# Editing a minibinder against an archaeal metallo-beta-lactamase domain

The surface covered by the binder was a stretch of loop and the helix next to it, where exposed hydrophobic side chains lay among acidic ones. It belonged to a metallo-beta-lactamase domain-containing protein from unclassified Candidatus Micrarchaeota.

Target sequence: MKTIKGADYPELSCNAYWLDGLAIDCGPLTHFPHEPELILLTHGHYDHCGGVRSRALLHEADWDVKWLNEQFRNFERPSQIGRLRKKNFEWVDWVLKVIETPGHTPGSVCFFDEEKRVLFSGDTLFADGFGRTDLNGGNPEKMAESLELVESLNWKTLYPGHGPAMHR

Starting binder, 74 residues: RRYFLFRASDAFGGFAAELFRLLFNPSPPSSLEEFPERLEEFKEYFSGPENNEVFRSRVEILEALFERRLRRNR

In silico complex, binder last:
């Protein structure tokens, strides 16, 4: 696995993760070693999906990508984004379970490998905090429920959408 | 200001992270009783007009988590 940091400019910058041809998130300035075969999106904000040019999957509750981002920019959902319907993804030696964690956005998800005890948390949980809920589709009550769920999962390493990895 | 909206971790800060840890890993366990006072300290620290929307979001989440912790009390 490789952590791909975005540009230093915050509105265009997210952490993306490279799992041997599978990517988790793809911001507008994200650069992978080569074109990903599949992109799994944690949520529909521009800094996490604005660079999508390959097949990508997004939870349907975030389908109105334009609305999710209109407070900051006019951004249409890329045509390469399809709906995230499967609950599990097997890729090389990764077994990623889709964990629904609404709150930051309605369609926010985490990807959890239970055997590796690795969680890709998007913008739900960070090493130094948790995601905001005041943008379009944000929901503080659902975020609290999602944070409890994430804390209950047996991860030892958390790879967030922003900031450093967290180890427990 | 507008650029800081995508850096939620920067706006959350260490104080809110401490409150979050107090809810899930109080040490000693009785320190959870200090949460209401510690939340008021957080509110006072971030009471500036620049933080209205982000601040309310964080306070709402922390209050909801505390209420859920009380329901699950041991």
């Amino acid at each position: 696995m490789k952590t791909i940091k975005g540009a230093d400019y915050p509105e265009l910058s997210c952490n993306a993760y490279w799992l041997d041809g599978l990517a988790i998130d793809c911001g507008p300035l994200t650069h992978f070693p080569h074109e990903p075969e599949l992109i799994l999106l944690t949520h529909g904000h521009y800094d996490h999906c604005g660079g999508v040019r390959s097949r990508a999957l997004l939870h349907e509750a975030d389908w109105d990508v334009k609305w999710l981002n209109e407070q900051f920019r006019n951004f249409e959902r890329p045509s390469q984004i399809g709906r995230l319907r499967k609950k599990n993804f097997e890729w090389v030696d990764w077994v990623l379970k889709v964990i629904e964690t609404p709150g930051h956005t309605p369609g926010s998800v985490c990807f959890f490998d239970e055997e590796k005890r690795v969680l890709f948390s998007g913008d739900t949980l960070f090493a130094d905090g948790f995601g905001r809920t005041d943008l379009n589709g944000g929901n503080p009550e659902k975020m609290a429920e999602s944070l409890e769920l994430v804390e209950s999962l047996n991860w030892k390493t958390l790879y967030p959408g922003h900031g450093p990895a967290m180890h427990r | 200001r507008r650029y800081f909206l995508f850096r939620a971790s920067d706006a959350f800060g260490g104080f809110a992270a401490e409150l979050f840890r107090l809810l899930f890993n109080p040490s000693p366990p009785s320190s959870l009783e200090e949460f209401p006072e510690r939340l008021e300290e957080f509110k006072e620290y971030f009471s500036g007009p620049e933080n209205n929307e982000v601040f309310r979001s964080r306070v709402e989440i922390l209050e909801a988590l505390f209420e859920r912790r009380l329901r699950r009390n041991r």

Binder helices 1 and 3 made most of the starting interface. From helix 1, F20 lay against target L125, F130, L147 and E151, with F24 beside target E148 and E151. From helix 3, I61, L62 and L65 covered a patch including target F130, M143, A144 and L147, while R68 and R72 formed salt bridges with target E148.

Every structure and every change in binding described here was computed by a model that judged predicted interfaces, and none was measured. In each round, a script edited the incumbent, the best design so far, and the variant was compared with it.

## Round 1: L5I, F6L and A17P

With L5I, F6L and A17P, predicted affinity fell, and the starting design stayed. The model could not place the variant reliably. Binder L5 and F6 had made no steady contact, whereas A17, in helix 1, had rested against target D128. Proline lacks the backbone NH that a helix needs, which made A17P the likeliest cause, though it was not tested alone.

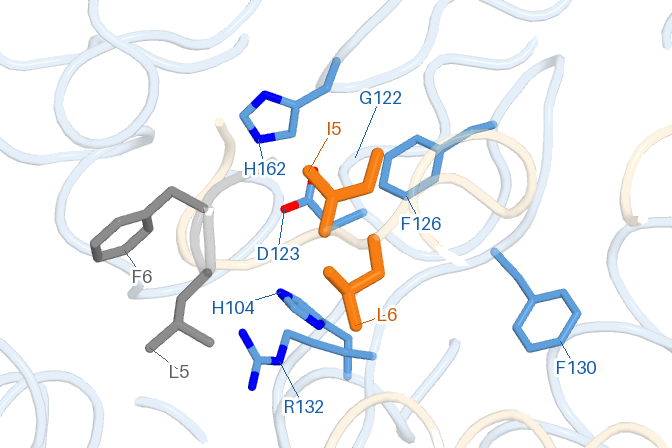
L5I and F6L, laid onto the earlier pose near target F126, R132 and H162, with old side chains gray, new ones orange and target residues blue. These views use one predicted model apiece and draw its polar contacts as dashes; the discussion ignores those that don't recur across predictions.

## Round 2: F24N and R68K

The variant carrying F24N and R68K ranked lower and was dropped. Binder F24 had leaned on target E148 and E151, and R68 had touched target E145 and paired with E148. Asparagine offers much less nonpolar surface than phenylalanine, and lysine keeps the charge but loses arginine's broad hydrogen-bonding group. Either could have mattered, and the new pose was too uncertain to tell.

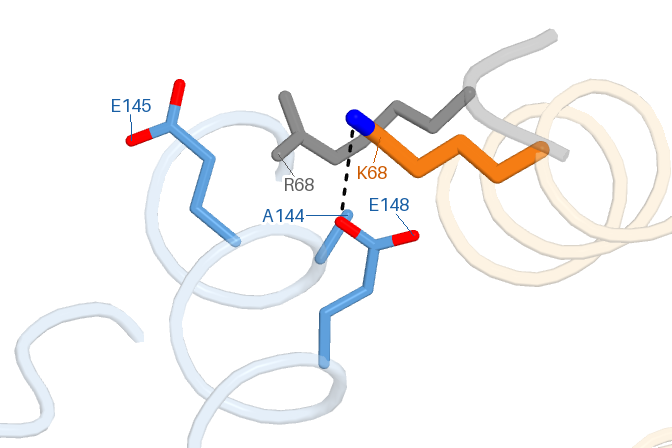
R68K beside target A144, E145 and E148.

## Round 3: S57Q and R58Y

S57Q and R58Y, both in helix 3, raised predicted affinity and gave a new incumbent. Binder S57 had hydrogen-bonded to target T133. The longer glutamine kept a bond to that residue, added one to the backbone of target D134, and lay against D134 and P140. Binder R58 had only grazed target F130, but tyrosine settled against it, a reasonable match of two aromatic rings.

The pose also shifted. Binder F6 reached target P10 and H162, and R7 reached target F126, while F20 and F24 lost some contact with the target helix. The gain could not be assigned to either edit alone.

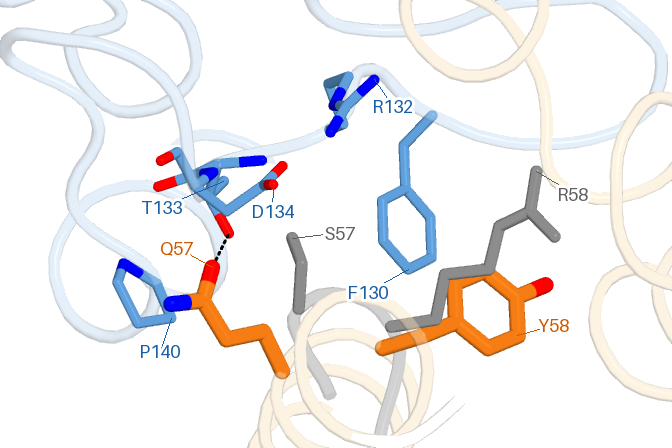
S57Q and R58Y among target F130, T133, D134 and P140.

## Round 4: R7I and Q57H

R7I with Q57H scored far below the incumbent and was discarded. No dependable pose emerged. The pair replaced the binder loop arginine that touched target F126 and the glutamine that bonded to target T133 and D134. Histidine can form hydrogen bonds too, but its stiffer ring may have been unable to reach the same partners.

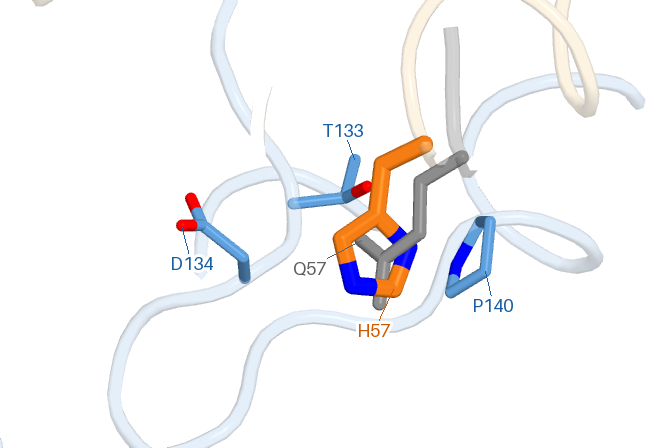
Q57H near target T133, D134 and P140.

## Round 5: F6H and L65W

F6H and L65W made the binder much less likely to bind, by the model, so neither was kept. Binder F6 had touched target P10 and H162, and L65 had fitted against target A144 and L147. Histidine made the first site more polar, and tryptophan may have been too bulky for the second, where two helices met. With the variant's position unresolved, both explanations remained guesses.

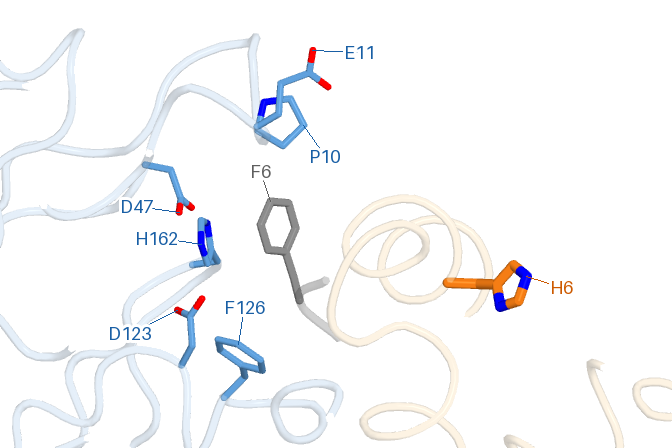
F6H, laid onto the earlier pose near target P10, F126 and H162.

## Round 6: R2N and Y58L

After R2N and Y58L, predicted affinity fell sharply, and the incumbent stood. The model found no convincing placement. Binder R2 had no regular partner, so suspicion fell mainly on the loss of Y58, whose ring had rested on target F130. Leucine is hydrophobic but shorter, and it has neither a flat face nor a hydroxyl.

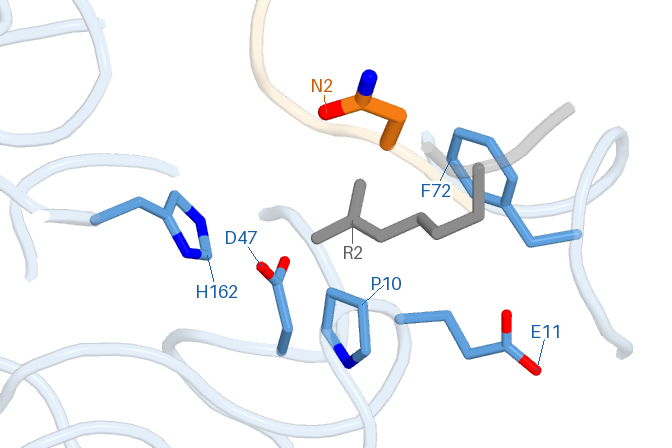
R2N, laid onto the earlier pose near target E11, D47 and F72.

## Round 7: R1E and F24M

R1E and F24M left the ranking about level and were not adopted. Binder residue 1 made no lasting contact with either charge. Methionine at 24 touched target E151 as phenylalanine had, suggesting that a sizeable nonpolar side chain could serve there without a ring. Binder F6 lost contact with target P10 at no evident cost.

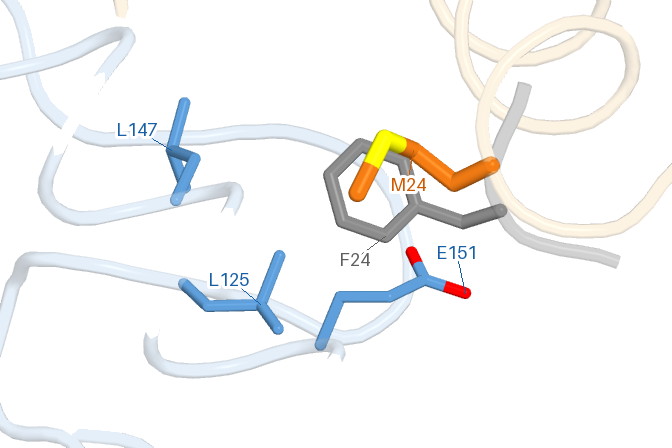
F24M beside target L125, L147 and E151.

## Round 8: R1M, F6Y, V54Q and I61V

Together, R1M, F6Y, V54Q and I61V ranked higher, and all were carried forward. Binder residue 1 still had no steady partner. At loop position 6, tyrosine kept target H162, left P10 and reached D47, H104, F126 and R132, mostly polar neighbours that plausibly suited its hydroxyl.

In helix 3, Q54 lay along target R132 and D134, which valine had only brushed. The smaller V61 gave up target T133 but kept F130, P140, M143 and A144. Binder F24 also gained target L125. The broader contacts at 6 and 54 could explain the gain, but neither was isolated.

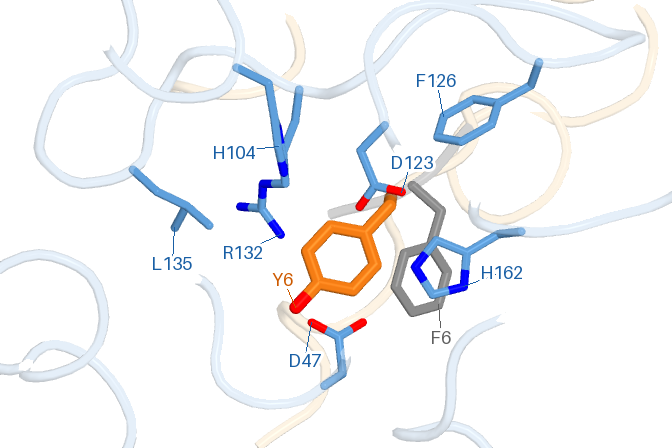
F6Y among target D47, H104, F126, R132 and H162.

## Round 9: Y3L, G13R and F20W

Y3L, G13R and F20W were expected to help, and the variant became the incumbent. In helix 1, tryptophan at 20 kept target L125 and F130, traded D128 and G129 for L147 and E151, and hydrogen-bonded to E151. An indole suits such a border, with a wide nonpolar face and an NH for a carboxylate. Binder R13 brought a positive side chain against target D128, where glycine had made no steady contact.

The pose moved as well. Binder R69 formed a salt bridge with target E148, F24 regained E148, and M1 met target F72. Binder L3 only skimmed target F126, losing tyrosine's contacts with Q71, F72 and R132, and Y6 left target D47 and H104. Those loop contacts therefore seemed dispensable.

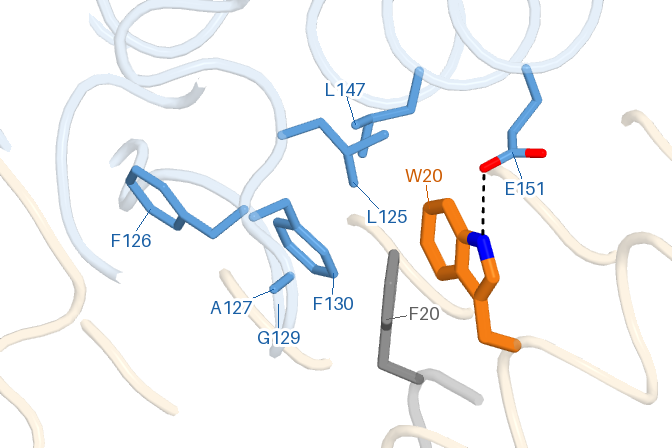
F20W among target L125, F130, L147 and E151.

## Round 10: A16G and R72N

The combination of A16G and R72N ranked far lower and was set aside. Both old side chains had been marginal, binder A16 at target D128 and R72 at target E148. Glycine stayed marginal, and asparagine even gained a hydrogen bond to E148.

The pose shifted, however, and binder W20 lost its bond and contact with target E151, while F24 lost E148. Glycine may have loosened helix 1, or removing a positive charge near the acidic target helix may have been costly.

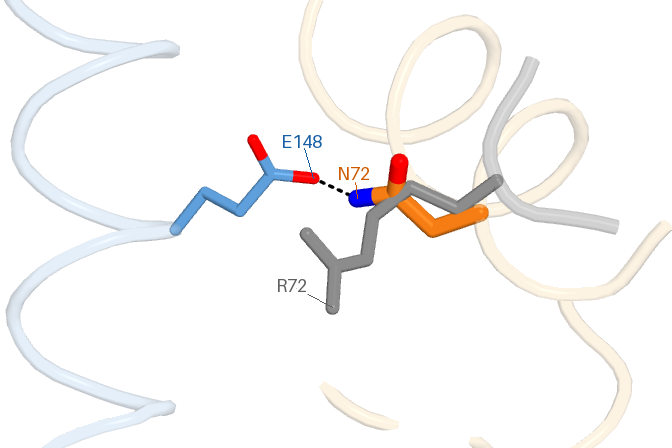
R72N beside target E148.

## Round 11: A16F and L65I

With A16F and L65I, predicted affinity rose, and both edits were kept. Where binder A16 had scarcely reached target D128, phenylalanine spread across D128, G129 and F130. A glycine leaves backbone exposed, which probably gave the ring room to lie close. Binder I65 touched target A144 and L147 just as leucine had. Elsewhere, binder Y58 gained a hydrogen bond to the backbone of target F130, and R69 added contact with target E148.

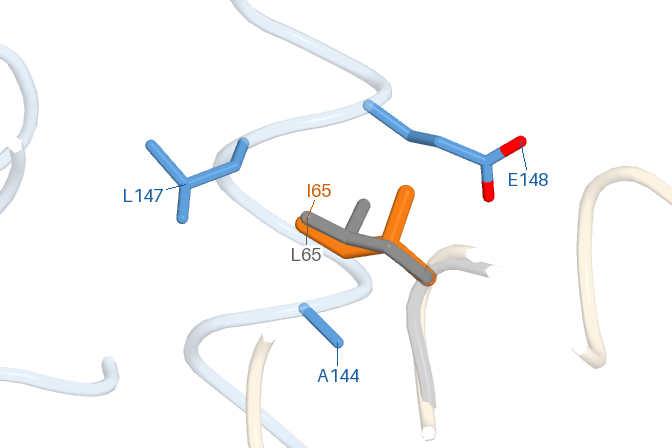
L65I near target A144, L147 and E148.

## Round 12: L5T and F24N

L5T and F24N were expected to hurt badly and went no further. Binder residue 5 had no stable contact before or after. Asparagine at 24 still touched target E151 but no longer E148. F24N had now appeared in two losing variants, while methionine had been tolerated, suggesting a need for nonpolar bulk, although a second edit accompanied it each time.

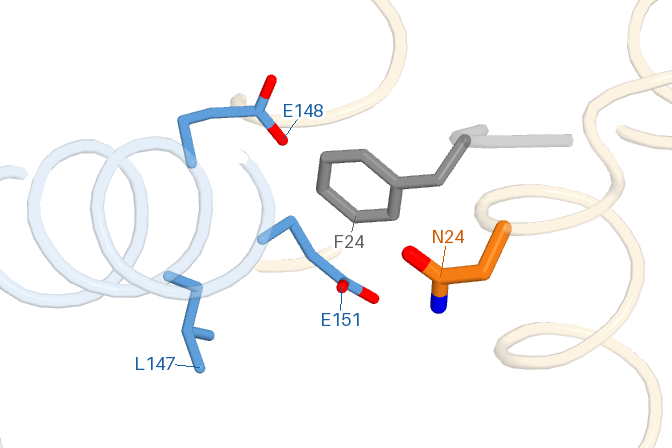
F24N beside target L147, E148 and E151.

## Round 13: A17G and N73A

A17G and N73A scored about even with the incumbent, which stayed. Neither binder position engaged the target consistently in either form, and a new contact between binder R7 and target Y9 brought no clear benefit. Helix 1 could evidently tolerate a glycine, at least at this position.

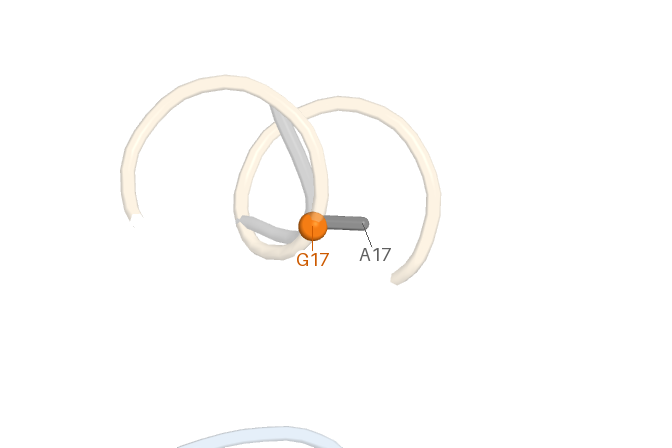
A17G, with no target residue close enough to be drawn.

## Round 14: F16A, E53P and I65L

F16A, E53P and I65L made binding less likely, by the model, and were rejected. Alanine at 16 lost the ring's contacts with target D128, G129 and F130. Binder Y58 lost its backbone hydrogen bond, and R69 some contact with target E148. Binder residue 53 remained at the fringe of target D134, and leucine at 65 kept target A144 and L147. The missing ring was the simplest explanation, though proline in helix 3 may have contributed.

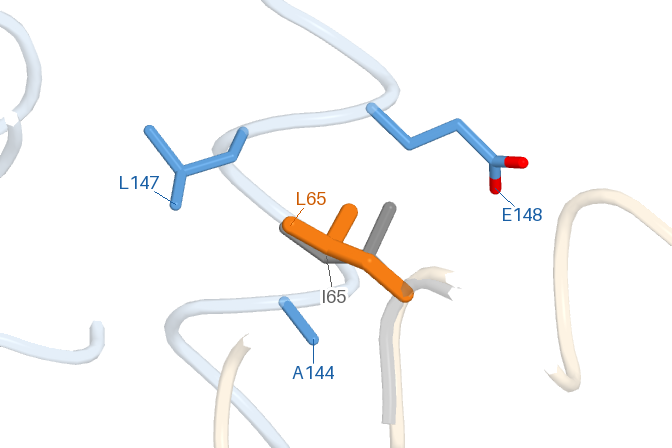
I65L beside target A144, L147 and E148.

## Round 15: R2S, F4A and R71E

Predicted affinity hardly moved with R2S, F4A and R71E, so the incumbent remained. Binder R2 had just reached target E11, whereas serine hydrogen-bonded to target D47, D123 and H162. Binder A4 newly touched target F126, R13 formed a salt bridge with target D128, and residue 71 stayed off the interface. The contacts did not explain why these additions brought no gain.

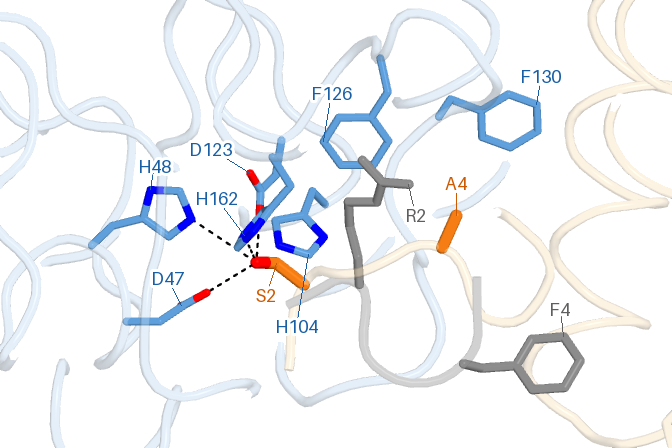
R2S and F4A near target D47, D123, F126 and H162.

## Round 16: G14R and I65L

G14R with I65L ranked alongside the incumbent and did not replace it. Binder residue 14 found no steady partner, and leucine again matched isoleucine against target A144 and L147. Binder R13 gained a salt bridge with target D128, while R69 lost some contact with E148. Leucine and isoleucine thus looked interchangeable, pointing to F16 as the main source of the gain in round 11.

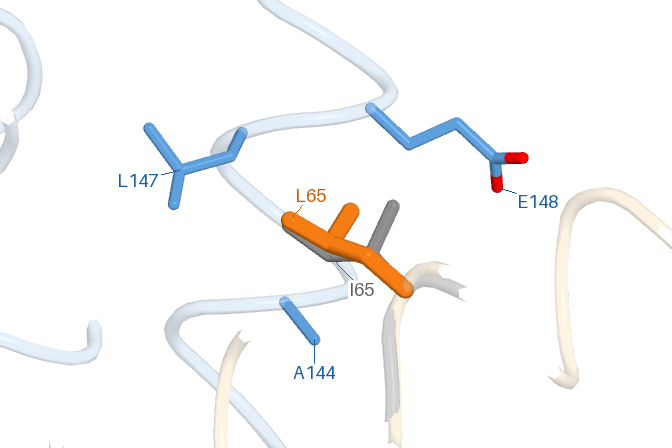
I65L next to target A144, L147 and E148.

## The resulting design

The best design was the one made in round 11, which ranked far above the start and had a confidently predicted interface. It carried R1M, Y3L, F6Y, G13R, A16F, F20W, V54Q, S57Q, R58Y, I61V and L65I.

Final binder: MRLFLYRASDAFRGFFAELWRLLFNPSPPSSLEEFPERLEEFKEYFSGPENNEQFRQYVEVLEAIFERRLRRNR

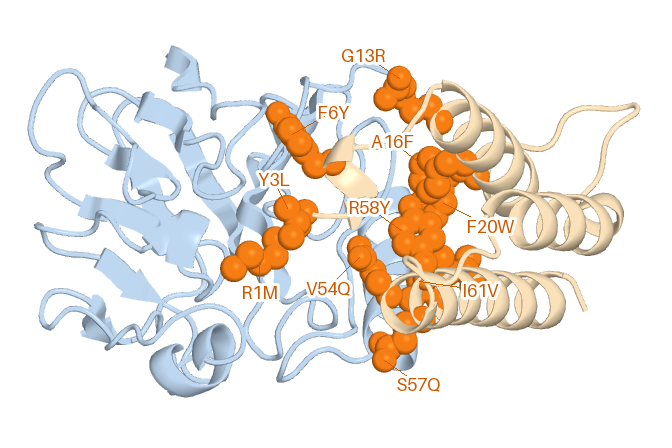
The whole final complex, with the target pale blue, the binder pale orange and side chains that differ from the start as orange spheres.

## What this target wants from a binder

The predictions favored surrounding target F130 with aromatic and aliphatic side chains. Helix 1 supplied F16 across target D128 to F130, and W20 between the hydrophobic patch and target E151. Helix 3 supplied Y58, with its ring and backbone hydrogen bond, along with V61 and L62. Binder position 65 suited leucine or isoleucine against target A144 and L147, and position 24 a large nonpolar residue.

Around that core, the preferred designs used glutamines at binder 54 and 57 along target R132 to D134, and arginines at 13, 68 and 69 facing target D128 and E148. Contacts from the binder's N-terminal loop changed readily and were a poor guide to rank.

The predictions argued against shrinking binder 16, placing asparagine at 24, losing the ring at 58, swapping Q57 for histidine, putting tryptophan at 65 or introducing proline into the contacting helices. Replacing R68 or R72 near the acidic target helix also accompanied losses. Because edits always came in groups, each of these preferences remained an inference about modelled binding.